# Fitting a minibinder to an enterococcal acetyltransferase

A binder at this site had to reconcile two kinds of chemistry. On the target, the Enterococcus [ribosomal protein bS18]-alanine N-acetyltransferase, a helical patch of glycine, alanine and leucine lay beside a polar loop with backbone groups available for hydrogen bonding, and arginine and lysine added positive charge. No binding was measured; the structures and outcomes here were all computed.

Target sequence: MINELNKQDAGWAEKLWQISERSYLHGSPWSLEQFRQDIVQENSHYLTFMRENHWLGFISYYQVLDELDISHIVIDKDSQQYGYGRQMLEEAINYWRKKEFVRLLLEVRESNQGARTLYEKLGFQCIHKRKKYYHHPQEDGWVMELIL

Starting binder, 64 residues: MTEKEKKVFEQFKDEVDVEEFELLLAVALAAKDESEIDGPFFQQFFTKEELKIMREARKAYLSL

Backbone model:
């Protein structure tokens, strides 16, 4: 089940960071401080993904008018290999359509061809390439769009 | 599907339908090598059974 995170509750930045830190081979893309700074921004939003009272993952995104920009899609390490990343993203897309958002953007490393292929199969299309967008290692990023 | 993809699909037609196979094979072939299937994107987005099919289908496809 997908729900909007209540950012006024204490401790969410650490909880988000802990899931992210354990779920990537080299640790979280964002530091704890980056989560703290992000969560206090008015246009920053988080969806939590829950099953049977277990927190499985989250999506972070920004809202500008009726458009959205996804920042993170994360499934907790202990919940991986169950297809929850696809389920969470599909449920989030349905949620956003019901909210009458019109456009969804995300960025993905050029080297992550598997993600690009999955997003294309979900209806996303590459609309722009940002040179040297990613770091550690440095590489280009694809901006992909889904019309909702 | 191409004829090559159809030939590989015959090995998996009792496990997945054609639409799911097309997705799994397309994503698996996008990986630079088999070790990328062990990476965070694949592990977060696919089931254990889908990951197994991906490894096997990729290997079968590239062997043709």
């Amino acid at each position: 089940m997908i729900n909007e995170l209540n950012k006024q509750d204490a401790g969410w930045a650490e909880k988000l960071w802990q899931i992210s830190e354990r779920s990537y081979l080299h640790g979280s893309p964002w530091s704890l401080e980056q989560f703290r700074q992000d969560i206090v921004q008015e246009n920053s939003h988080y969806l939590t993904f829950m099953r049977e009272n277990h927190w499985l993952g989250f999506i972070s995104y920004y809202q500008v008018l009726d458009e959205l920009d996804i920042s993170h899609i994360v499934i907790d390490k202990d919940s991986q290999q169950y297809g929850y990343g696809r389920q969470m993203l599909e449920e989030a897309i349905n949620y956003w359509r019901k909210k009458e958002f019109v456009r969804l953007l995300l960025e993905v490393r050029e080297s992550n061809q598997g993600a690009r292929t999955l997003y294309e199969k979900l209806g996303f299309q590459c609309i722009h390439k940002r040179k040297k967008y990613y770091h550690h290692p440095q590489e280009d990023g694809w901006v992909m769009e889904l019309i909702l | 599907m191409t004829e090559k993809e159809k030939k590989v699909f015959e090995q998996f037609k009792d496990e997945v339908d054609v639409e799911e196979f097309e997705l799994l094979l397309a994503v698996a072939l996008a990986a630079k090598d088999e070790s990328e299937i062990d990476g965070p994107f694949f592990q977060q987005f696919f089931t254990k059974e889908e990951l197994k099919i991906m490894r096997e289908a990729r290997k079968a496809y590239l062997s043709l």

At the start, the binder's helix 2 lay against the target helix bearing Gly114 and Leu118. Binder helix 4 and the residues just after it met the same patch and followed the target's loop from Gln80 to Gly83. Every design made substitutions in the binder and was compared with the baseline, the best sequence up to that point.

## The rim and helix 4

The first design changed Asp17 to Ser, Glu36 to Asp and Phe42 to Tyr. It ranked better and became the baseline. Position 17, in a loop, had no lasting contact in either form. The shorter Asp36 gave up a faint touch on the target's Ser111 and Asn112, and Tyr42 only grazed target Gly114, where phenylalanine had rested. These contacts did not explain the gain.

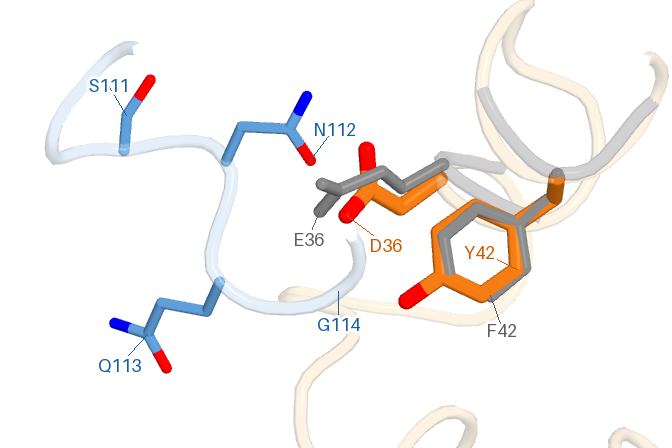
Phe42 to Tyr and Glu36 to Asp near target Ser111, Asn112 and Gly114, with old side chains gray, new ones orange and target residues blue. Each close-up shows one of several predicted models, with close polar atoms joined by dashes; a bond that most other predictions lack is treated as absent in the text.

Next came Tyr42 to Asp and Gln44 to His, both in helix 4. The design ranked far worse, with no reliable binding pose. Gln44 had hydrogen-bonded to the backbone of target Ile75 and lain against Gln80. Disturbing that fit, or placing a carboxylate near target Gly114, could have been responsible.

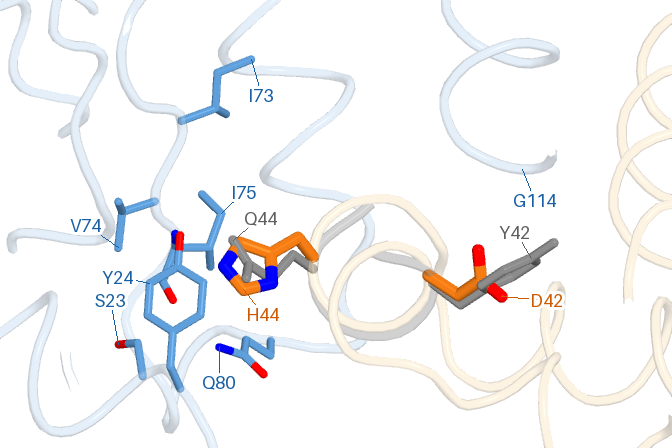
Gln44 to His and Tyr42 to Asp, with target Ile75, Gln80 and Gly114.

With Lys32 to Arg and Thr47 to Ser, the modelled interface improved, and both loop substitutions were carried forward. Ser47 lay against target Tyr82 as threonine had, while Arg32 lost a marginal contact with target Ser111. The binder's Tyr42 settled onto Gly114, which may have helped, but neither substitution could be credited alone.

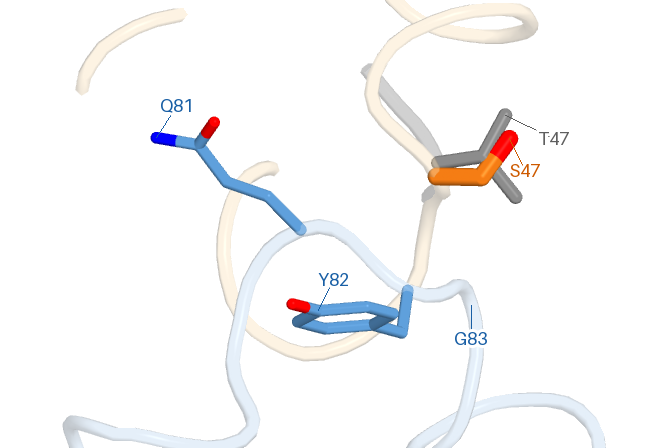
Thr47 to Ser beside target Gln81, Tyr82 and Gly83.

## The Gly114 and Leu118 patch

Changing Val27 to Leu and Tyr42 to Arg gave a far poorer predicted binder. Val27, in helix 2, had fitted against the target's Gly114, Thr117 and Leu118; leucine, although larger, lost Leu118. Arg42 scarcely reached Gly114. A glycine lets neighbours approach the helix backbone closely, so shape may have mattered more here than added length.

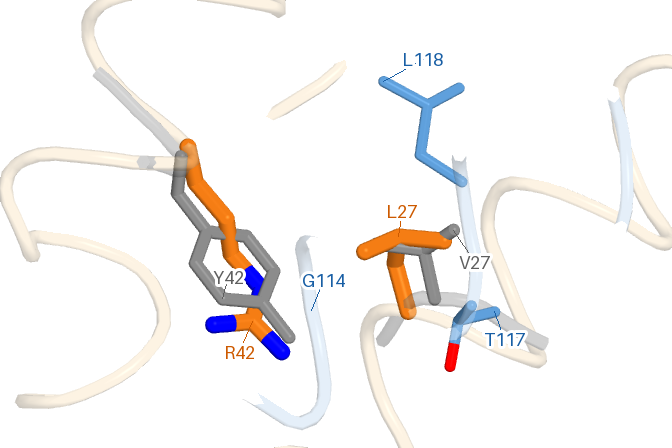
Val27 to Leu and Tyr42 to Arg against target Gly114, Thr117 and Leu118.

Phe41 to Val was paired with Glu50 to Trp, and the modelled interface deteriorated. The phenylalanine in helix 4 had covered target Gly114, Ala115 and Leu118, whereas valine reached only Ala115. In helix 5, tryptophan could not replace Glu50's salt bridge to target Arg86, and the binder's Glu20 lost its bridge to that arginine too. Both nonpolar cover and charge pairing had diminished.

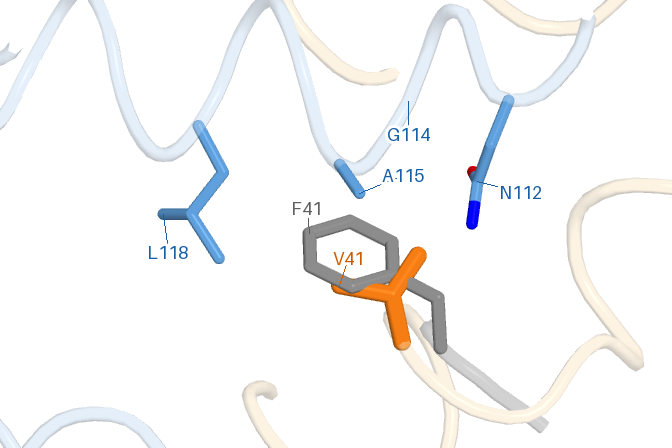
Phe41 to Val near target Gly114, Ala115 and Leu118.

A design carrying Ala30 to Gly and Phe46 to Tyr ranked worse. Without its methyl group, position 30 merely brushed target Gln113 and its neighbours, and glycine also tends to destabilize helices. In the loop after helix 4, Tyr46 lay against target Arg86 instead of Leu118, perhaps because its hydroxyl preferred more polar surroundings.

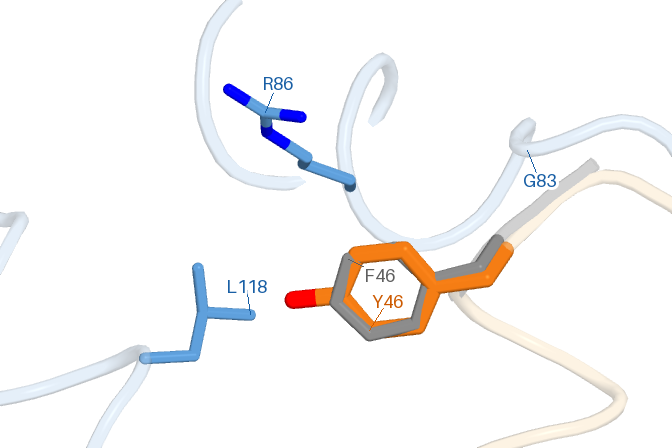
Phe46 to Tyr with target Gly83, Arg86 and Leu118.

## Helix 4 and its flanking contacts

Glu15 to Leu together with Phe45 to Met left the ranking essentially unchanged, so the baseline stayed. Position 15, in helix 1, made no persistent contact before or after. Met45 retained the ring's contacts with target Gly85, Arg86 and Leu118 but missed Ile73. A long, flexible nonpolar chain apparently could do much of phenylalanine's work.

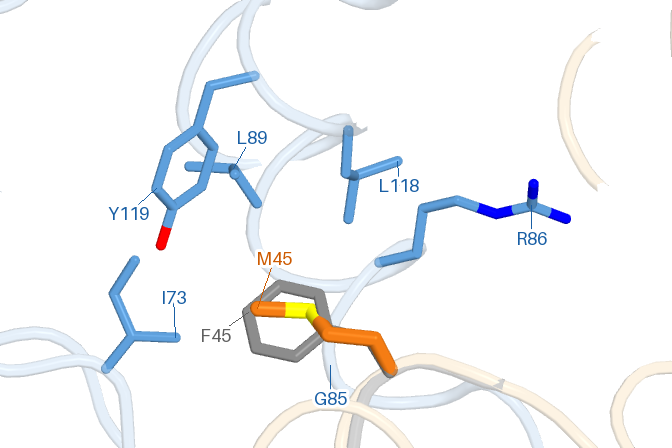
Phe45 to Met among target Ile73, Gly85, Arg86 and Leu118.

The following design combined Phe41 to Ile, Gln44 to His and Lys48 to Gln. It was a poorer predicted binder. Ile41 kept phenylalanine's partners, and Gln48, in helix 5, added a hydrogen bond to target Gln81. His44 exchanged the bond to target Ile75's backbone for bonds to Ser23's backbone and to Gln80. Meanwhile, binder Leu23 lost Leu118 and binder Val27 lost Gly114, so the new bonds may have been outweighed by looser helix 2 packing. Since His44 allowed a pose here, Asp42 became the stronger suspect in the earlier loss of one.

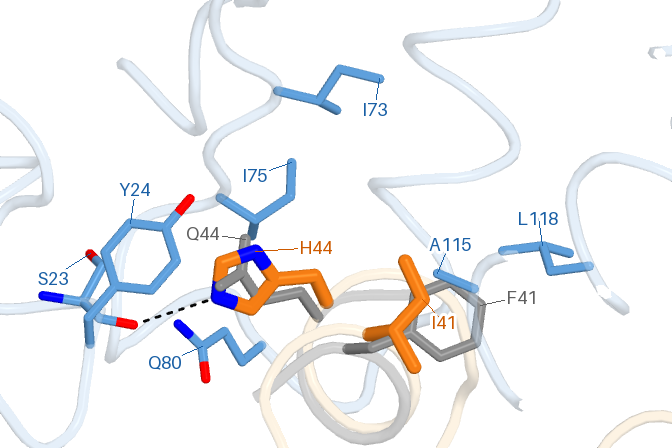
Gln44 to His and Phe41 to Ile, with target Ser23, Ile75, Gln80, Ala115 and Leu118.

Phe41 to Val returned, now with Glu50 to Asn. This design ranked about the same and was not adopted. Val41 again reached only target Ala115, and Asn50 made no lasting contact, but this time the binder's Glu20 kept its salt bridge to Arg86. Neither Phe41 nor Glu50 was therefore indispensable. The earlier decline more plausibly reflected tryptophan's bulk or the accompanying loss of Glu20's bridge.

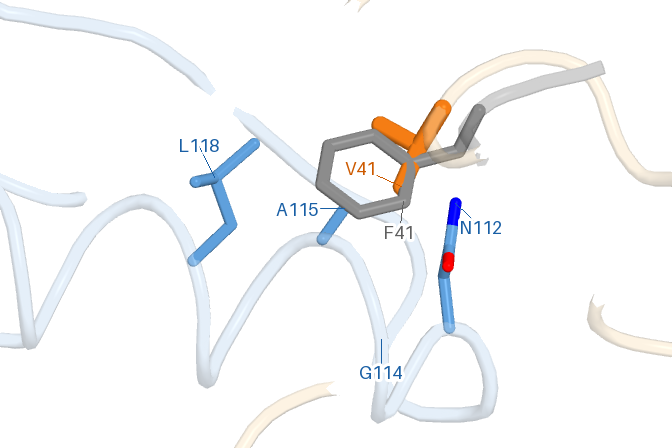
Phe41 to Val beside target Asn112, Gly114, Ala115 and Leu118.

## The Lys121 and Leu25 edges

When Glu22 to Asp was combined with Pro40 to Glu, the modelled interface improved, making this the new baseline. In helix 2, Asp22 formed a salt bridge with target Lys121, which glutamate had hardly touched. In helix 4, Pro40 had lacked a stable partner in the previous baseline; Glu40 lay against target Tyr24 and Leu25 and hydrogen-bonded to Leu25's backbone. Either addition could have helped, since both extended the interface without costing existing contacts.

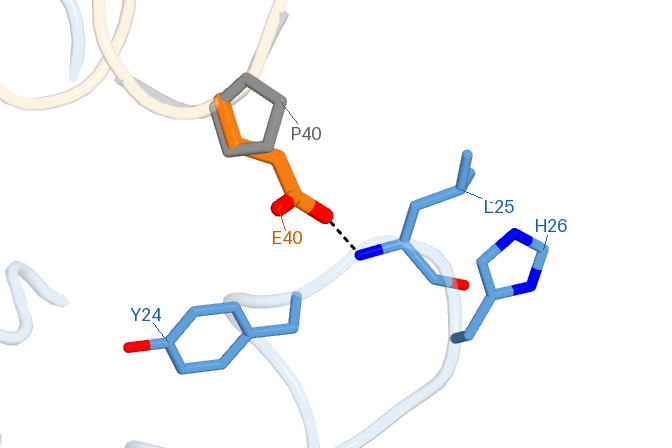
Pro40 to Glu beside target Tyr24, Leu25 and His26.

## The Gln81 loop and the neighbouring pocket

The pairing of Gln43 to Phe and Phe46 to Leu ranked far worse. Phe43, in helix 4, retained the backbone hydrogen bond with target Gln81, but its ring could not supply glutamine's side-chain bond. Leu46 only skimmed target Leu118 and the loop, and binder Leu23 also lost Leu118. The design seemed to have weakened a polar anchor and the nonpolar centre together.

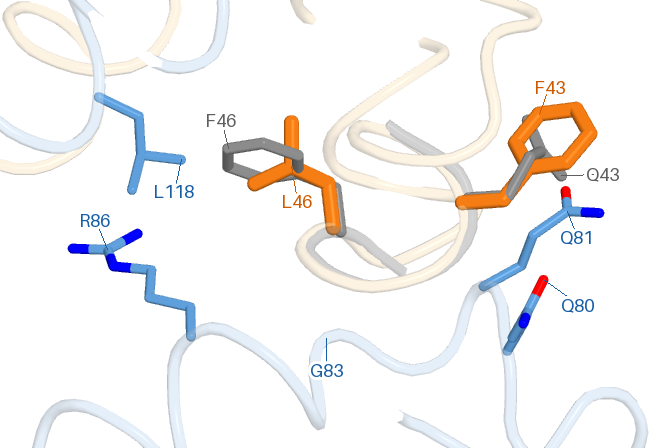
Phe46 to Leu and Gln43 to Phe, with target Gln81, Gly83 and Leu118.

Substituting Phe45 to Leu and Leu51 to Met produced a poorer predicted binder. Met51, in helix 5, made firmer contact with target Gln81, although binder Gln43 lost its side-chain bond there. Leu45 gained a backbone bond to target Arg86 and missed Ile73. Methionine had missed Ile73 without an evident penalty, so that loss alone was an unlikely cause; leucine's branched shape or the disturbance at Gln81 may have mattered.

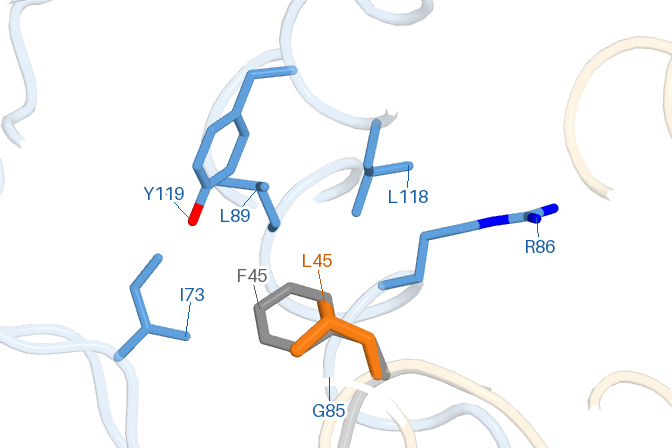
Phe45 to Leu among target Ile73, Gly85, Arg86 and Leu118.

## Helix 2 and the aromatic cluster

Val27 to Ala, Ala30 to Lys and Tyr42 to Trp were made together, and the modelled interface deteriorated sharply. Lys30 still met target Gln113, and Trp42 still met Gly114. The clearest change was at Ala27, which kept only target Thr117 and lost Gly114 and Leu118. A gap there was a plausible cause, though the two larger side chains might also have contributed.

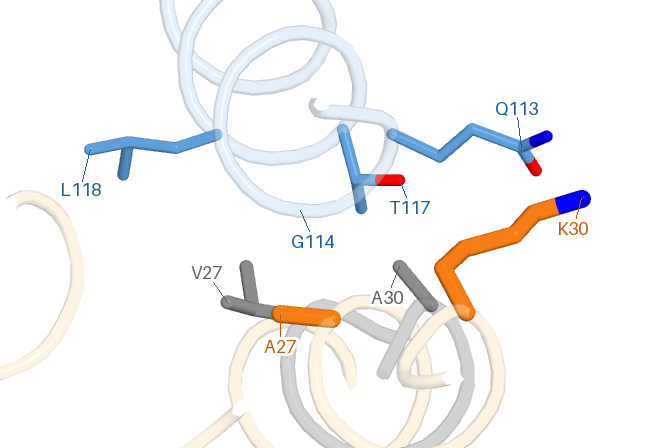
Val27 to Ala and Ala30 to Lys against target Gln113, Gly114, Thr117 and Leu118.

Another design introduced Phe41 to Leu, Phe45 to Ala and Lys48 to Asn. It ranked worse. Leu41 fell short of target Leu118, and Ala45 surrendered all the ring's packing, leaving just a backbone bond to target Arg86. Asn48 added a hydrogen bond to target Gln81, which apparently could not compensate for so much lost nonpolar contact.

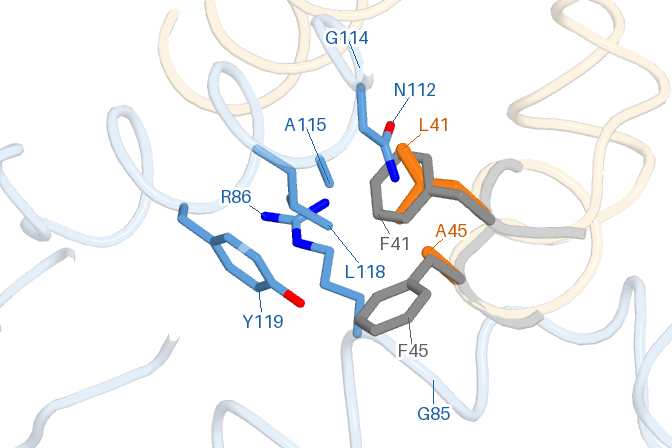
Phe45 to Ala and Phe41 to Leu, with target Gly85, Arg86, Ala115 and Leu118.

With Glu20 to His and Phe41 to Trp, the result was a poorer predicted binder. Trp41 kept the old contacts, reached target Tyr119 and hydrogen-bonded to it. However, His20 in helix 2 barely met target Arg86, and the salt bridge was gone. The other design that lost this bridge had also declined, suggesting that it mattered, although tryptophan's own effect was not isolated.

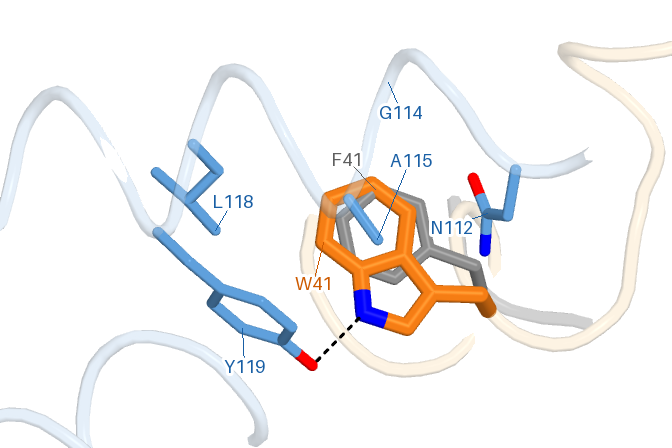
Phe41 to Trp near target Gly114, Ala115, Leu118 and Tyr119.

The combination of Val27 to Ala, Ala30 to Arg and Phe45 to Trp ranked far worse, and no dependable pose emerged. New contacts could not be read. Alanine may again have underfilled the space beside target Gly114, while tryptophan may have crowded the pocket between target Ile73 and Leu118, or arginine the surface at Gln113.

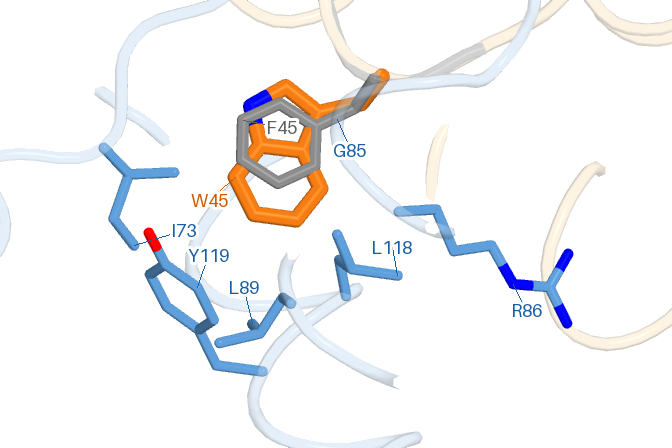
Phe45 to Trp with target Ile73, Gly85, Arg86 and Leu118.

After Val27 to Asn and Gln43 to Tyr, the modelled interface deteriorated. Asn27 brought a polar amide against target Thr117 and Leu118 and lost Gly114. Tyr43, like phenylalanine before it, kept the backbone bond to target Gln81 but not the side-chain bond. Binder Phe46 also slipped off Leu118. Both replacements appeared less well matched to their surroundings.

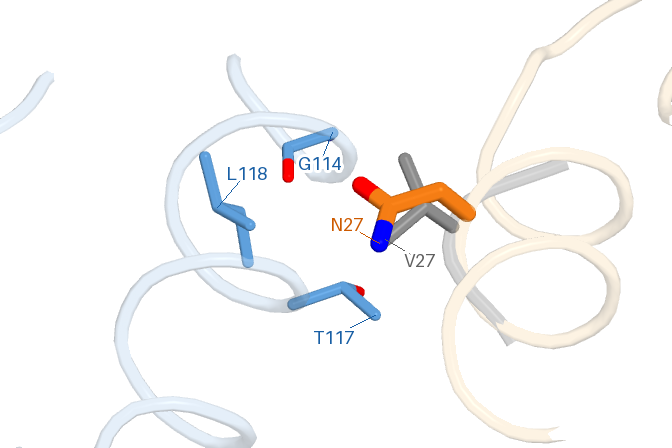
Val27 to Asn against target Gly114, Thr117 and Leu118.

## The interface as a whole

The best design was the baseline that acquired Asp22 and Glu40, on top of Ser17, Arg32, Asp36, Tyr42 and Ser47. It ranked far better than the start, with a confidently predicted interface.

Final binder: MTEKEKKVFEQFKDEVSVEEFDLLLAVALAARDESDIDGEFYQQFFSKEELKIMREARKAYLSL

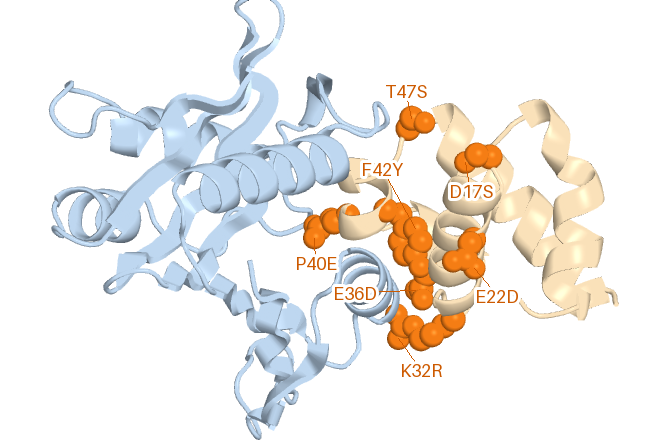
The final complex, with the target pale blue, the binder pale orange and side chains that differ from the start as orange spheres.

The predictions favored close nonpolar packing around the target's Gly114 and Leu118, supplied by the binder's Leu23, Val27, Phe41, Phe45 and Phe46, with Ala30 and Tyr42 alongside. Every design that replaced Val27 or Phe46 ranked worse, though each carried other substitutions. Position 45 appeared to need a sizeable nonpolar side chain, either phenylalanine or methionine, while position 41 could tolerate valine.

Along the target's loop and neighbouring strand, the models favored glutamines at binder positions 43 and 44, with backbone hydrogen bonds from positions 43 and 48 to Gln81. At the edges they favored acidic residues: Glu20 facing target Arg86, Asp22 facing Lys121 and Glu40 reaching Leu25's backbone. Glu50 seemed more expendable.

The predictions argued against a charge at binder position 42, an aromatic ring at 43, and glycine or long basic side chains at 30, although none was tested alone. Extra hydrogen bonds did not rescue designs that had also lost central packing or Glu20's salt bridge.